Scientist: The target is a DUF374 domain-containing protein from Acidobacteriota, and the binder is a nanobody.

Target sequence: MGERTWYPAGRAVGLLLRAWRLTVRVEARNREVLTSPYVLALWHGRMIGSLMDNFDTGCVAMVSRSNDGALAAGIAEQLGIVAARGSSSRGGREALSEMEDMMRGGAVPFGALTVDGPRGPWREVKPGVIALARRLRAPLIPITFSCRRAWVLRSWDRMVLPRPFAKVVVAYGEPWPPERLAGESTDVLRGVAQAINALTASLDREVAGRELWPPA

Starting nanobody: EVQLLESGGGEVQPGGSLRLSCAASGFTVSGSHMSWYRQAPGKQREWVSTIFRGGRTNYAESVKGRFTISRDNAKNTLYLQMSSLRAEDTAVYYCAKRKGLSEPPTNPLSYYWGQGTLVTVKP

Folding the sequences together gives this model.
């Protein structure tokens, strides 16, 4: 079972995601901060609802070239998103370089990275997103979502899934301009994690009436 | 069969305006990410503007504020409104459609191309 099988399955999953999106009402907060180019930073477990505000944007997302990557690429294609896949099985670094090339070409308006994925650890920011934003001189923008009626999976990323017919609120945090990304690397990673966590916890309290995840 | 037919090029004085059109067939313009590229004599083809499937737009820094990309879904046509034209804007302008989103946008084989329309800004 190779890419020829997983890619079409990914396209079918993408159609299901579009149908799911039609059952929910999506509200965006602070979207006016989004001036291309930029890099969105989010926790892997908050990607599903955040994606629902970003169909057909032409943004670039990193995927692997494995079978899971072929599935993700098919999903991305169906949702109007560009996939950066890398050229080898060890392609994480290649995929970031490919994202950079795509964004420097100008035809791709922003990149999005799940900063603790694809394998965690949960809620630990990896430096790849910082390096990308620095090299592009692009602001890094936290993004998350919350909803009152959600399933929370017991997976490594505690993935949050909006229930059908829920109200989904997607929030964009304050941009981190390139100057702020130039500081001590450890401080920047910690600050970004704190920003995503604070945005998420605050949104959960407002929208869901409780935090959907335990305190960080 | 995907076809892209550019029109609207011509000669214009500096500071002038032109509107380029790209009539599309074999697909829907609204279902695709659509782009304009240009190629000046002796230079490589360069990206000018894109309108994404969801309607968002993006522009090369050299044309931002002067050019506007748009589409007419009923006529299945892509447009580029060019204003405040400069001698540097002299080029053959190409309409481009992405074949698929899994390929890098920097690869020319990822696109269907029109034949181009010449824009000349007089000195």
């Amino acid at each position: 079972m190779g890419e020829r099988t997983w890619y079409p399955a990914g396209r079918a999953v993408g159609l299901l995601l579009r149908a799911w999106r039609l059952t929910v009402r999506v509200e965006a907060r602070n979207r006016e901060v989004l001036t291309s180019p930029y890099v969105l930073a989010l926790w892997h477990g908050r990607m599903i609802g955040s994606l629902m505000d970003n169909f057909d944007t032409g943004c670039v997302a990193m995927v692997s070239r494995s079978n899971d990557g072929a599935l993700a690429a098919g999903i991305a294609e169906q949702l109007g998103i560009v996939a950066a896949r890398g050229s080898s099985s060890r392609g994480g670094r290649e995929a970031l370089s490919e994202m950079e090339d795509m964004m420097r070409g100008g035809a791709v308006p922003f990149g999005a990275l799940t900063v603790d994925g694809p394998r965690g650890p949960w809620r630990e920011v990896k430096p790849g997103v910082i390096a990308l934003a620095r090299r592009l001189r692009a602001p890094l923008i936290p993004i998350t979502f919350s909803c009152r009626r959600a399933w929370v999976l017991r997976s490594w990323d505690r993935m949050v899934l909006p229930r059908p017919f829920a109200k989904v609120v997607v929030a964009y945090g304050e941009p981190w301009p390139p100057e702020r990304l130039a500081g001590e690397s450890t401080d920047v990673l910690r600050g970004v994690a704190q920003a995503i966590n604070a945005l998420t916890a605050s949104l959960d309290r407002e929208v869901a009436g409780r935090e959907l995840w335990p305190p960080a | 069969e995907v076809q892209l037919l550019e029109s609207g090029g011509g000669e214009v004085q500096p500071g002038g305006s032109l509107r380029l059109s790209c009539a599309a067939s074999g697909f829907t313009v609204s279902g695709s990410h659509m782009s304009w590229y240009r190629q000046a004599p002796g230079k490589q083809r360069e990206w000018v503007s894109t309108i994404f499937r969801g309607g968002r737009t993006n522009y090369a820094e050299s044309v931002k504020g002067r050019f506007t990309i748009s589409r007419d879904n009923a006529k299945n046509t892509l447009y580029l409104q060019m204003s405040s034209l400069r001698a540097e804007d002299t080029a053959v302008y190409y309409c481009a459609k992405r074949k698929g989103l899994s390929e890098p946008p920097t690869n020319p084989l990822s696109y269907y191309w029109g034949q181009g329309t010449l824009v000349t800004v007089k000195p």

Where is the site?

Colleague: It spans target loops around Asp56 and Ala107, a helix bearing Glu77 and a strand bearing Val82. Numbering is sequential along each chain, not an antibody scheme. All structures and binding effects here are computed, not measured.

Scientist: What happens with Phe52→Asn in the binder's CDR2 and Pro104→Trp in CDR3?

Colleague: The variant scores below the starting design, which stays. Phe52 originally rests against target Thr57, Gly58, Ala107 and Pro109, while Pro104 grazes target Met102. The variant has no reliable pose, and neither substitution can be singled out.

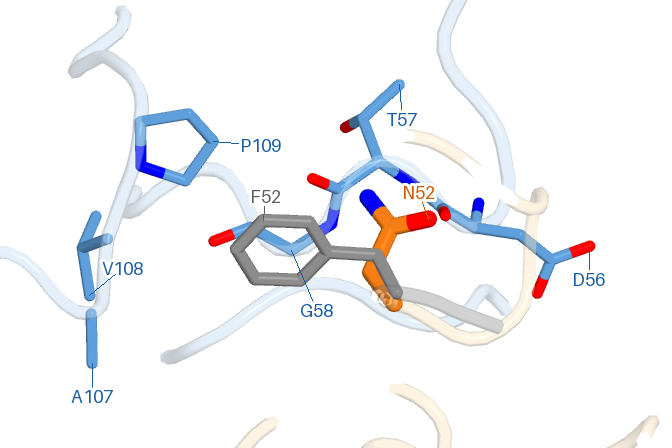
Phe52→Asn overlaid on the earlier pose near target Thr57, Gly58 and Pro109, with the old side chain gray, the new orange and target residues blue. Dashes in these pictures mark polar contacts in a single prediction; the text follows the consensus of the predictions, so the two can differ.

Scientist: And Gly100→Arg in CDR3?

Colleague: It comes out far ahead in the prediction and becomes the best design so far. Glycine hardly reaches target Glu77, whereas arginine lies against both Glu77 and Tyr7. Binder Ser102 also gains packing and a hydrogen bond on the Glu77 helix, though Leu101 leaves target Ile81. A long, positive side chain plausibly suits this space beside an aromatic ring and an acid.

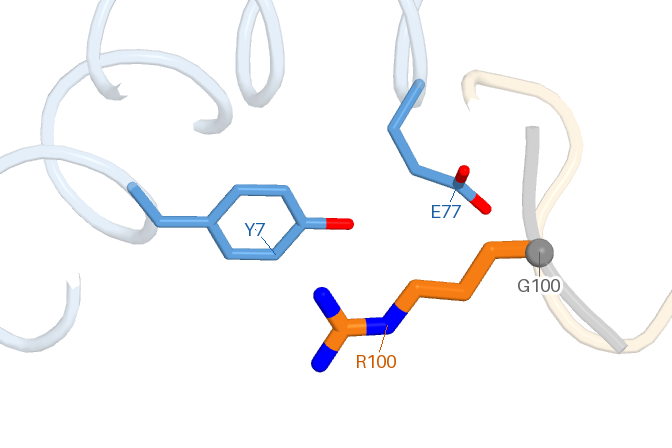
Gly100→Arg with target Tyr7 and Glu77.

Scientist: With Arg100 carried forward, what does Phe52→Gln do?

Colleague: It scores far below the best design so far. Phenylalanine covers target Thr57, Gly58 and Pro109, but glutamine keeps only Thr57. A flexible amide is probably a poor replacement for a broad ring spanning two loops.

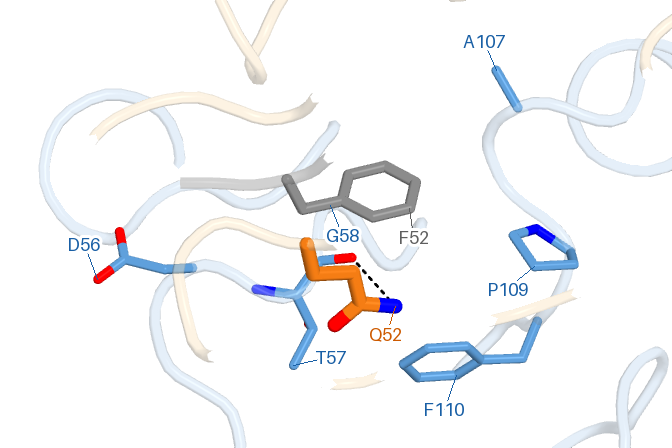
Phe52→Gln with target Thr57, Gly58 and Pro109.

Scientist: What about Phe52→Arg with Arg100→Ile?

Colleague: That pair is predicted to be very harmful. It removes both the ring between those loops and the arginine against target Tyr7 and Glu77. Either loss could matter, and the new placement is too uncertain to read.

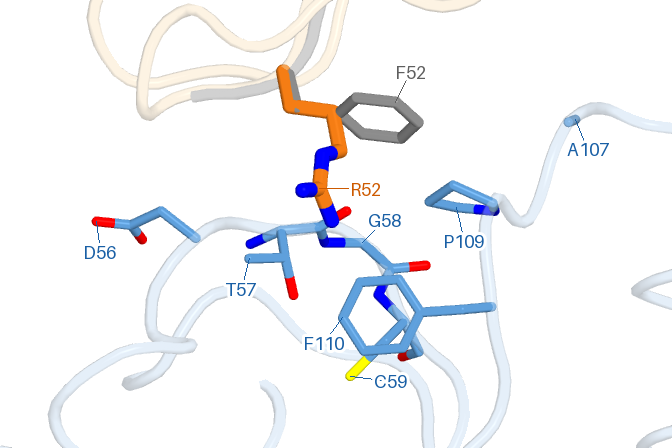
Phe52→Arg overlaid on the earlier pose near target Thr57, Gly58 and Pro109.

Scientist: How do Arg56→Lys and Asn58→Asp fare together in CDR2?

Colleague: They come out behind in the prediction. Binder Arg56 hydrogen-bonds to target Tyr38, and Asn58 to the backbone of target Gly106. In the variant the pose shifts: lysine bonds to the backbone of target Leu34, aspartate only brushes target Pro37, and binder His33 changes partners. Even similar side chains can apparently rearrange an interface.

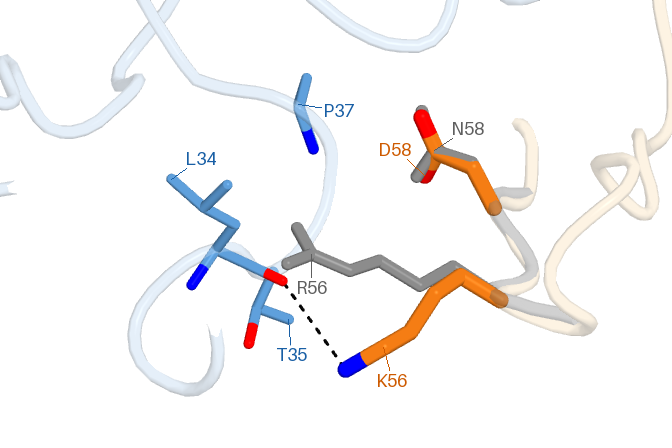
Arg56→Lys and Asn58→Asp near target Leu34, Thr35 and Pro37, with the old binder overlaid on the new pose.

Scientist: And Asn58→Thr with Arg98→Val in CDR3?

Colleague: This variant scores above the best design so far and replaces it. Threonine trades the bond to target Gly106 for one to the Ala107 backbone, and nestles against target Ala107, Val108 and Pro109. Binder Phe52 and Arg56 gain contacts on that loop too. Arg98 only skims target Val82, and valine has no lasting contact. That suggests threonine contributes more, but the substitutions aren't separated.

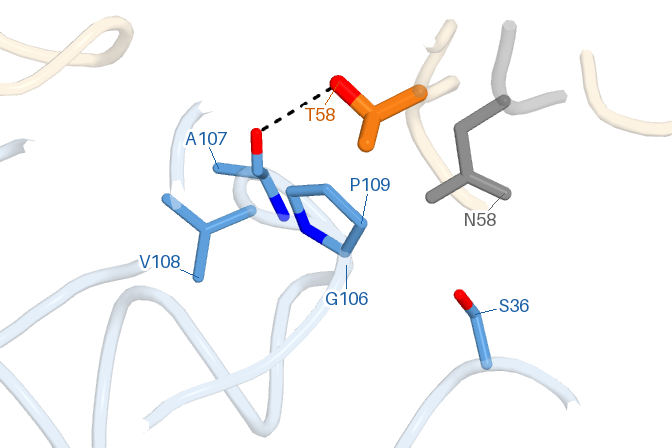
Asn58→Thr with target Gly106, Ala107, Val108 and Pro109.

Scientist: So Thr58, Val98 and Arg100 carry forward. What does Thr58→Ile do?

Colleague: It falls far behind in the prediction. Isoleucine touches target Ala107, Pro109 and Phe110, but the backbone hydrogen bond disappears, and binder Phe52 and Arg56 come off Pro109. Both side chains branch at the beta carbon, so threonine's hydroxyl and smaller size probably make the difference.

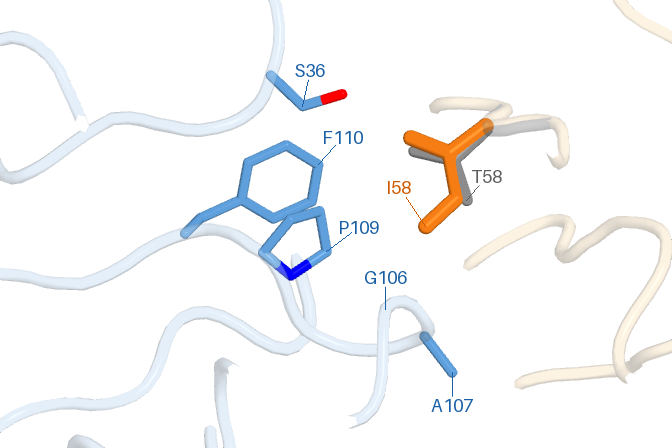
Thr58→Ile near target Ala107, Pro109 and Phe110, with the old binder overlaid on the new pose.

Scientist: What of His33→Val in CDR1 with Leu101→Tyr in CDR3?

Colleague: Together they score far below the best design so far. His33 and Leu101 both lean on target Gly80, and Leu101 also on Glu77. Tyrosine might crowd that spot, or valine might fall short of it, but no dependable pose emerges to tell.

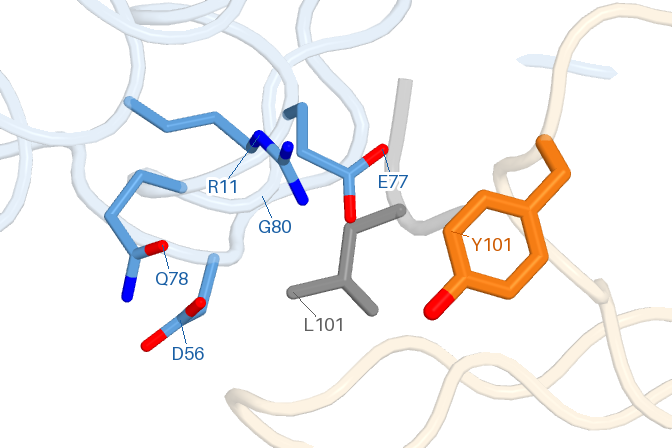
Leu101→Tyr overlaid on the earlier pose near target Glu77, Gln78 and Gly80.

Scientist: And Gly54→Pro in CDR2 with Pro105→Gln in CDR3?

Colleague: They are predicted to be very harmful. Gly54 makes a backbone-to-backbone hydrogen bond with target Asp56, and Pro105 sits against target Val82, Ala107 and Val108. The new contacts are unresolved, but proline lacks a backbone NH and glutamine brings polarity to a nonpolar patch, so either could be responsible.

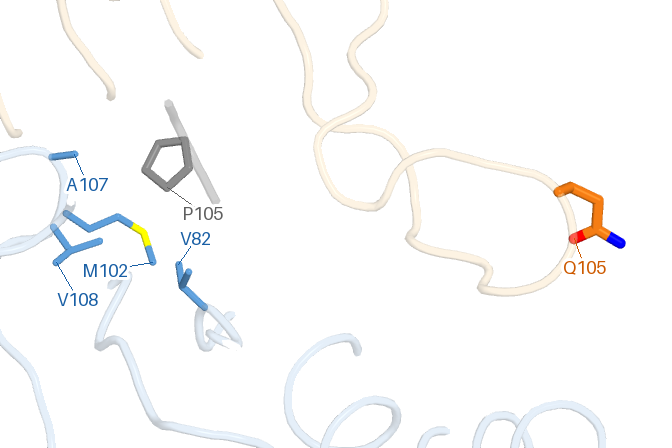
Pro105→Gln overlaid on the earlier pose near target Val82, Ala107 and Val108.

Scientist: How about Leu101→Ile and Glu103→Arg, both in CDR3?

Colleague: The prediction puts them far behind. Leu101 lies against target Glu77 and Gly80, while Glu103 scarcely meets target Val82. One substitution moves a branch and the other reverses a charge. With no trustworthy pose, the contacts don't explain the drop.

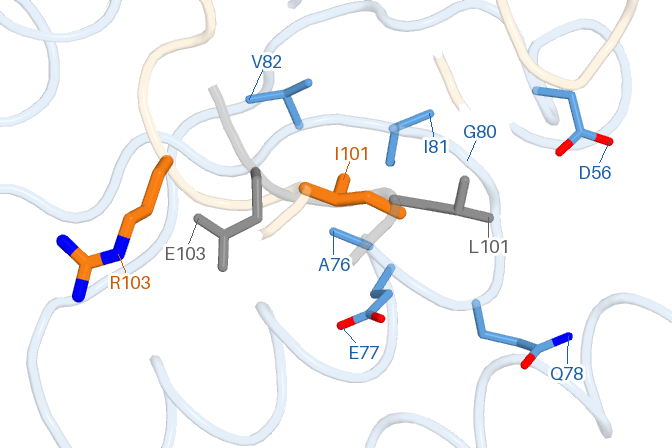
Leu101→Ile and Glu103→Arg with target Glu77, Gly80 and Val82.

Scientist: What does Leu109→Ala do, further along CDR3?

Colleague: It is predicted to be harmless, scoring about level, and leucine stays. Neither side chain keeps contact with the target, which probably explains the tolerance.

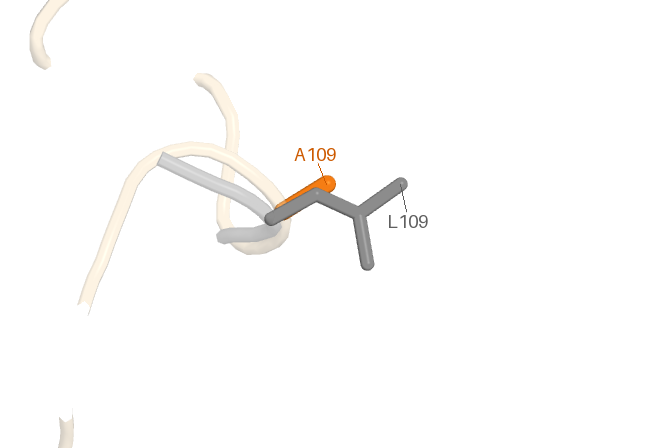
Leu109→Ala, with no target residue close enough to draw.

Scientist: And Arg53→Met in CDR2?

Colleague: It scores far below the best design so far. Arginine forms a salt bridge with target Asp56, despite the like charge of target Arg18 nearby. Methionine still touches Asp56 but cannot pair with its charge, and binder Thr58 loses its hold on target Ala107. The bridge seems to outweigh any repulsion.

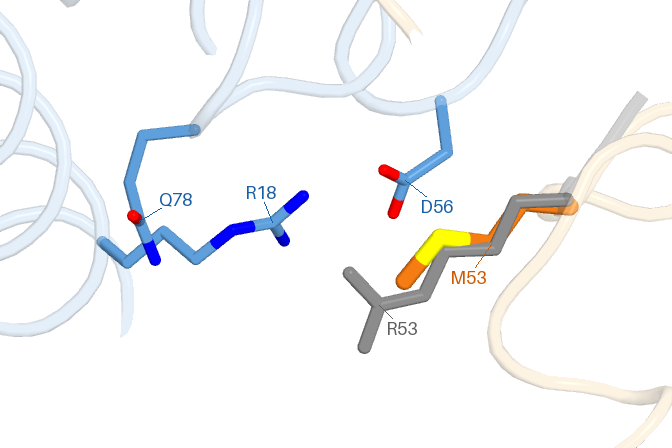
Arg53→Met with target Arg18, Asp56 and Gln78.

Scientist: What happens with Gly54→His and Pro105→Leu?

Colleague: They come out far behind in the prediction, without a settled pose. Leucine is nonpolar like the target patch around Val82, but lacks proline's rigidity. Histidine may disturb the close backbone approach to target Asp56. Loop shape could explain both variants at these positions, though neither position is isolated.

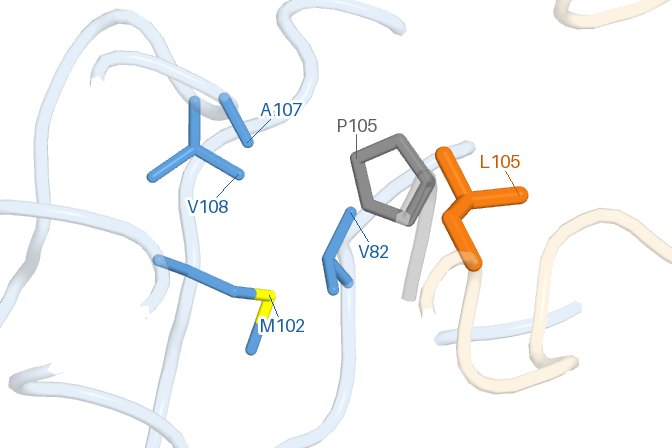
Pro105→Leu overlaid on the earlier pose near target Val82, Ala107 and Val108.

Scientist: How does Arg53→His fare?

Colleague: It is predicted to be very harmful. Histidine touches target Asp56 and hydrogen-bonds to it, but the salt bridge is gone. Taken with methionine, this suggests the position needs positive charge with enough reach.

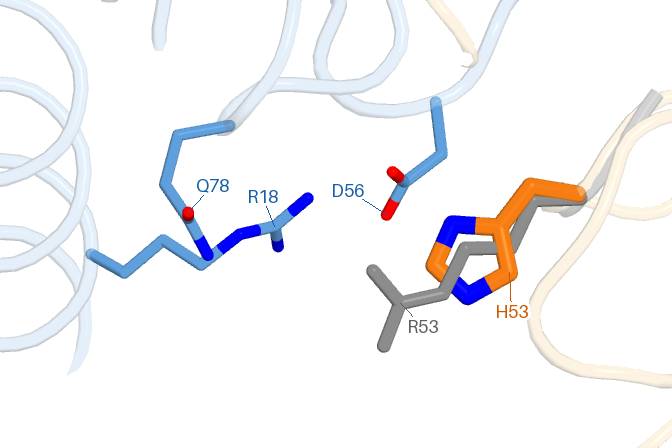
Arg53→His with target Arg18, Asp56 and Gln78.

Scientist: What about Ser102→Val in CDR3?

Colleague: That scores far below the best design so far. Serine fits against target Ala76 and Glu77, and its backbone hydrogen-bonds to that of target Ala83. Valine's branch next to the backbone might obstruct this pairing, though the variant cannot be placed reliably.

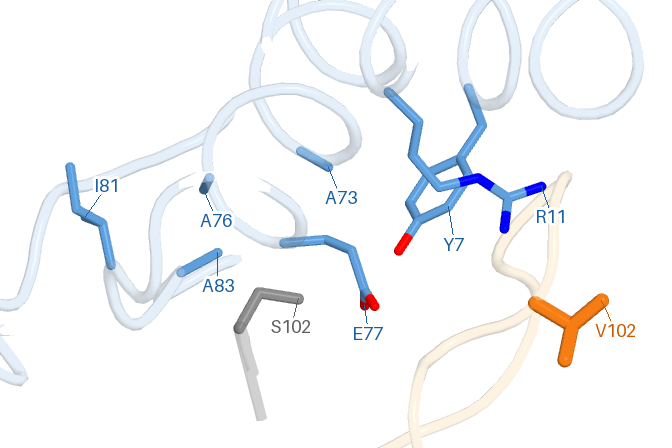
Ser102→Val overlaid on the earlier pose near target Ala76, Glu77 and Ala83.

Scientist: And Ser102→Trp?

Colleague: It comes out about even in the prediction, so serine stays. Tryptophan preserves serine's contacts, hydrogen-bonds to target Tyr7 and adds packing against Tyr7, Ala83 and Arg85. Binder Arg100 loses contact with target Glu77, perhaps offsetting those gains. Size alone therefore seems unlikely to be valine's problem.

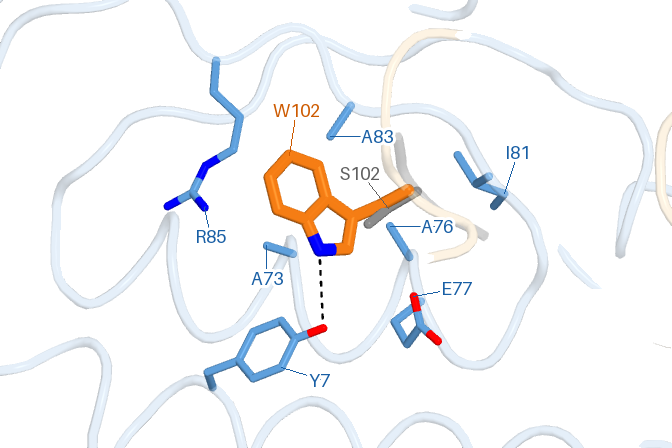
Ser102→Trp with target Tyr7, Glu77, Ala83 and Arg85.

Scientist: What does Pro104→Trp do alone?

Colleague: It scores far below the best design so far. Proline rests on target Met102, whereas tryptophan moves to target Val82 and Ala107. Binder Thr58 loses its bond and packing with Ala107, and Phe52 leaves target Val108. The bulky ring appears to unsettle CDR2's fit.

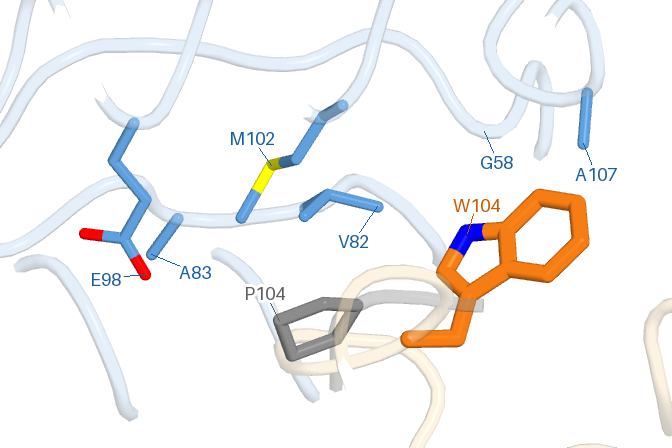
Pro104→Trp with target Val82, Met102 and Ala107.

Scientist: Which design is best overall?

Colleague: The one carrying Asn58→Thr, Arg98→Val and Gly100→Arg. It scores far above the start and its interface is confidently predicted, though real binding is unknown.

Final sequence: EVQLLESGGGEVQPGGSLRLSCAASGFTVSGSHMSWYRQAPGKQREWVSTIFRGGRTTYAESVKGRFTISRDNAKNTLYLQMSSLRAEDTAVYYCAKVKRLSEPPTNPLSYYWGQGTLVTVKP

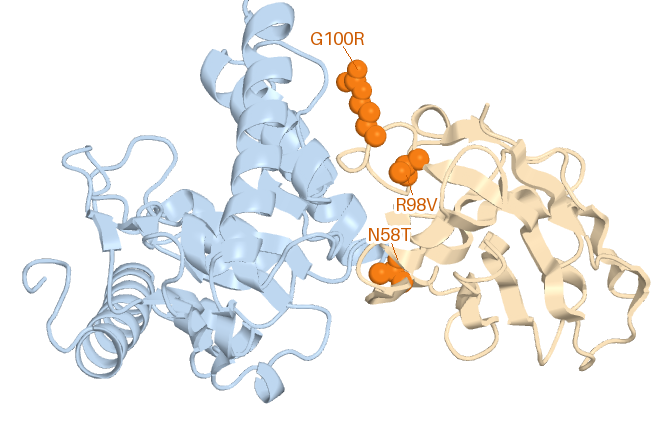
The final complex, with the target pale blue, the binder pale orange and side chains that differ from the start as orange spheres.

Scientist: What does this target want from a binder?

Colleague: In CDR2, the predictions favor an aromatic ring at 52 across target Thr57 and Pro109, arginine at 53 for target Asp56, and a small hydroxyl-bearing threonine at 58 by the target's Ala107 backbone. In CDR3, they favor arginine at 100 against target Tyr7 and Glu77, serine or tryptophan at 102 pairing with the target's Ala83 backbone, and compact proline at 104. Binder His33, Gly54, Leu101 and Pro105 look worth keeping, although that evidence comes only from paired substitutions. The predictions argue against removing the charge at 53, or placing glutamine at 52, isoleucine at 58, valine at 102 or tryptophan at 104.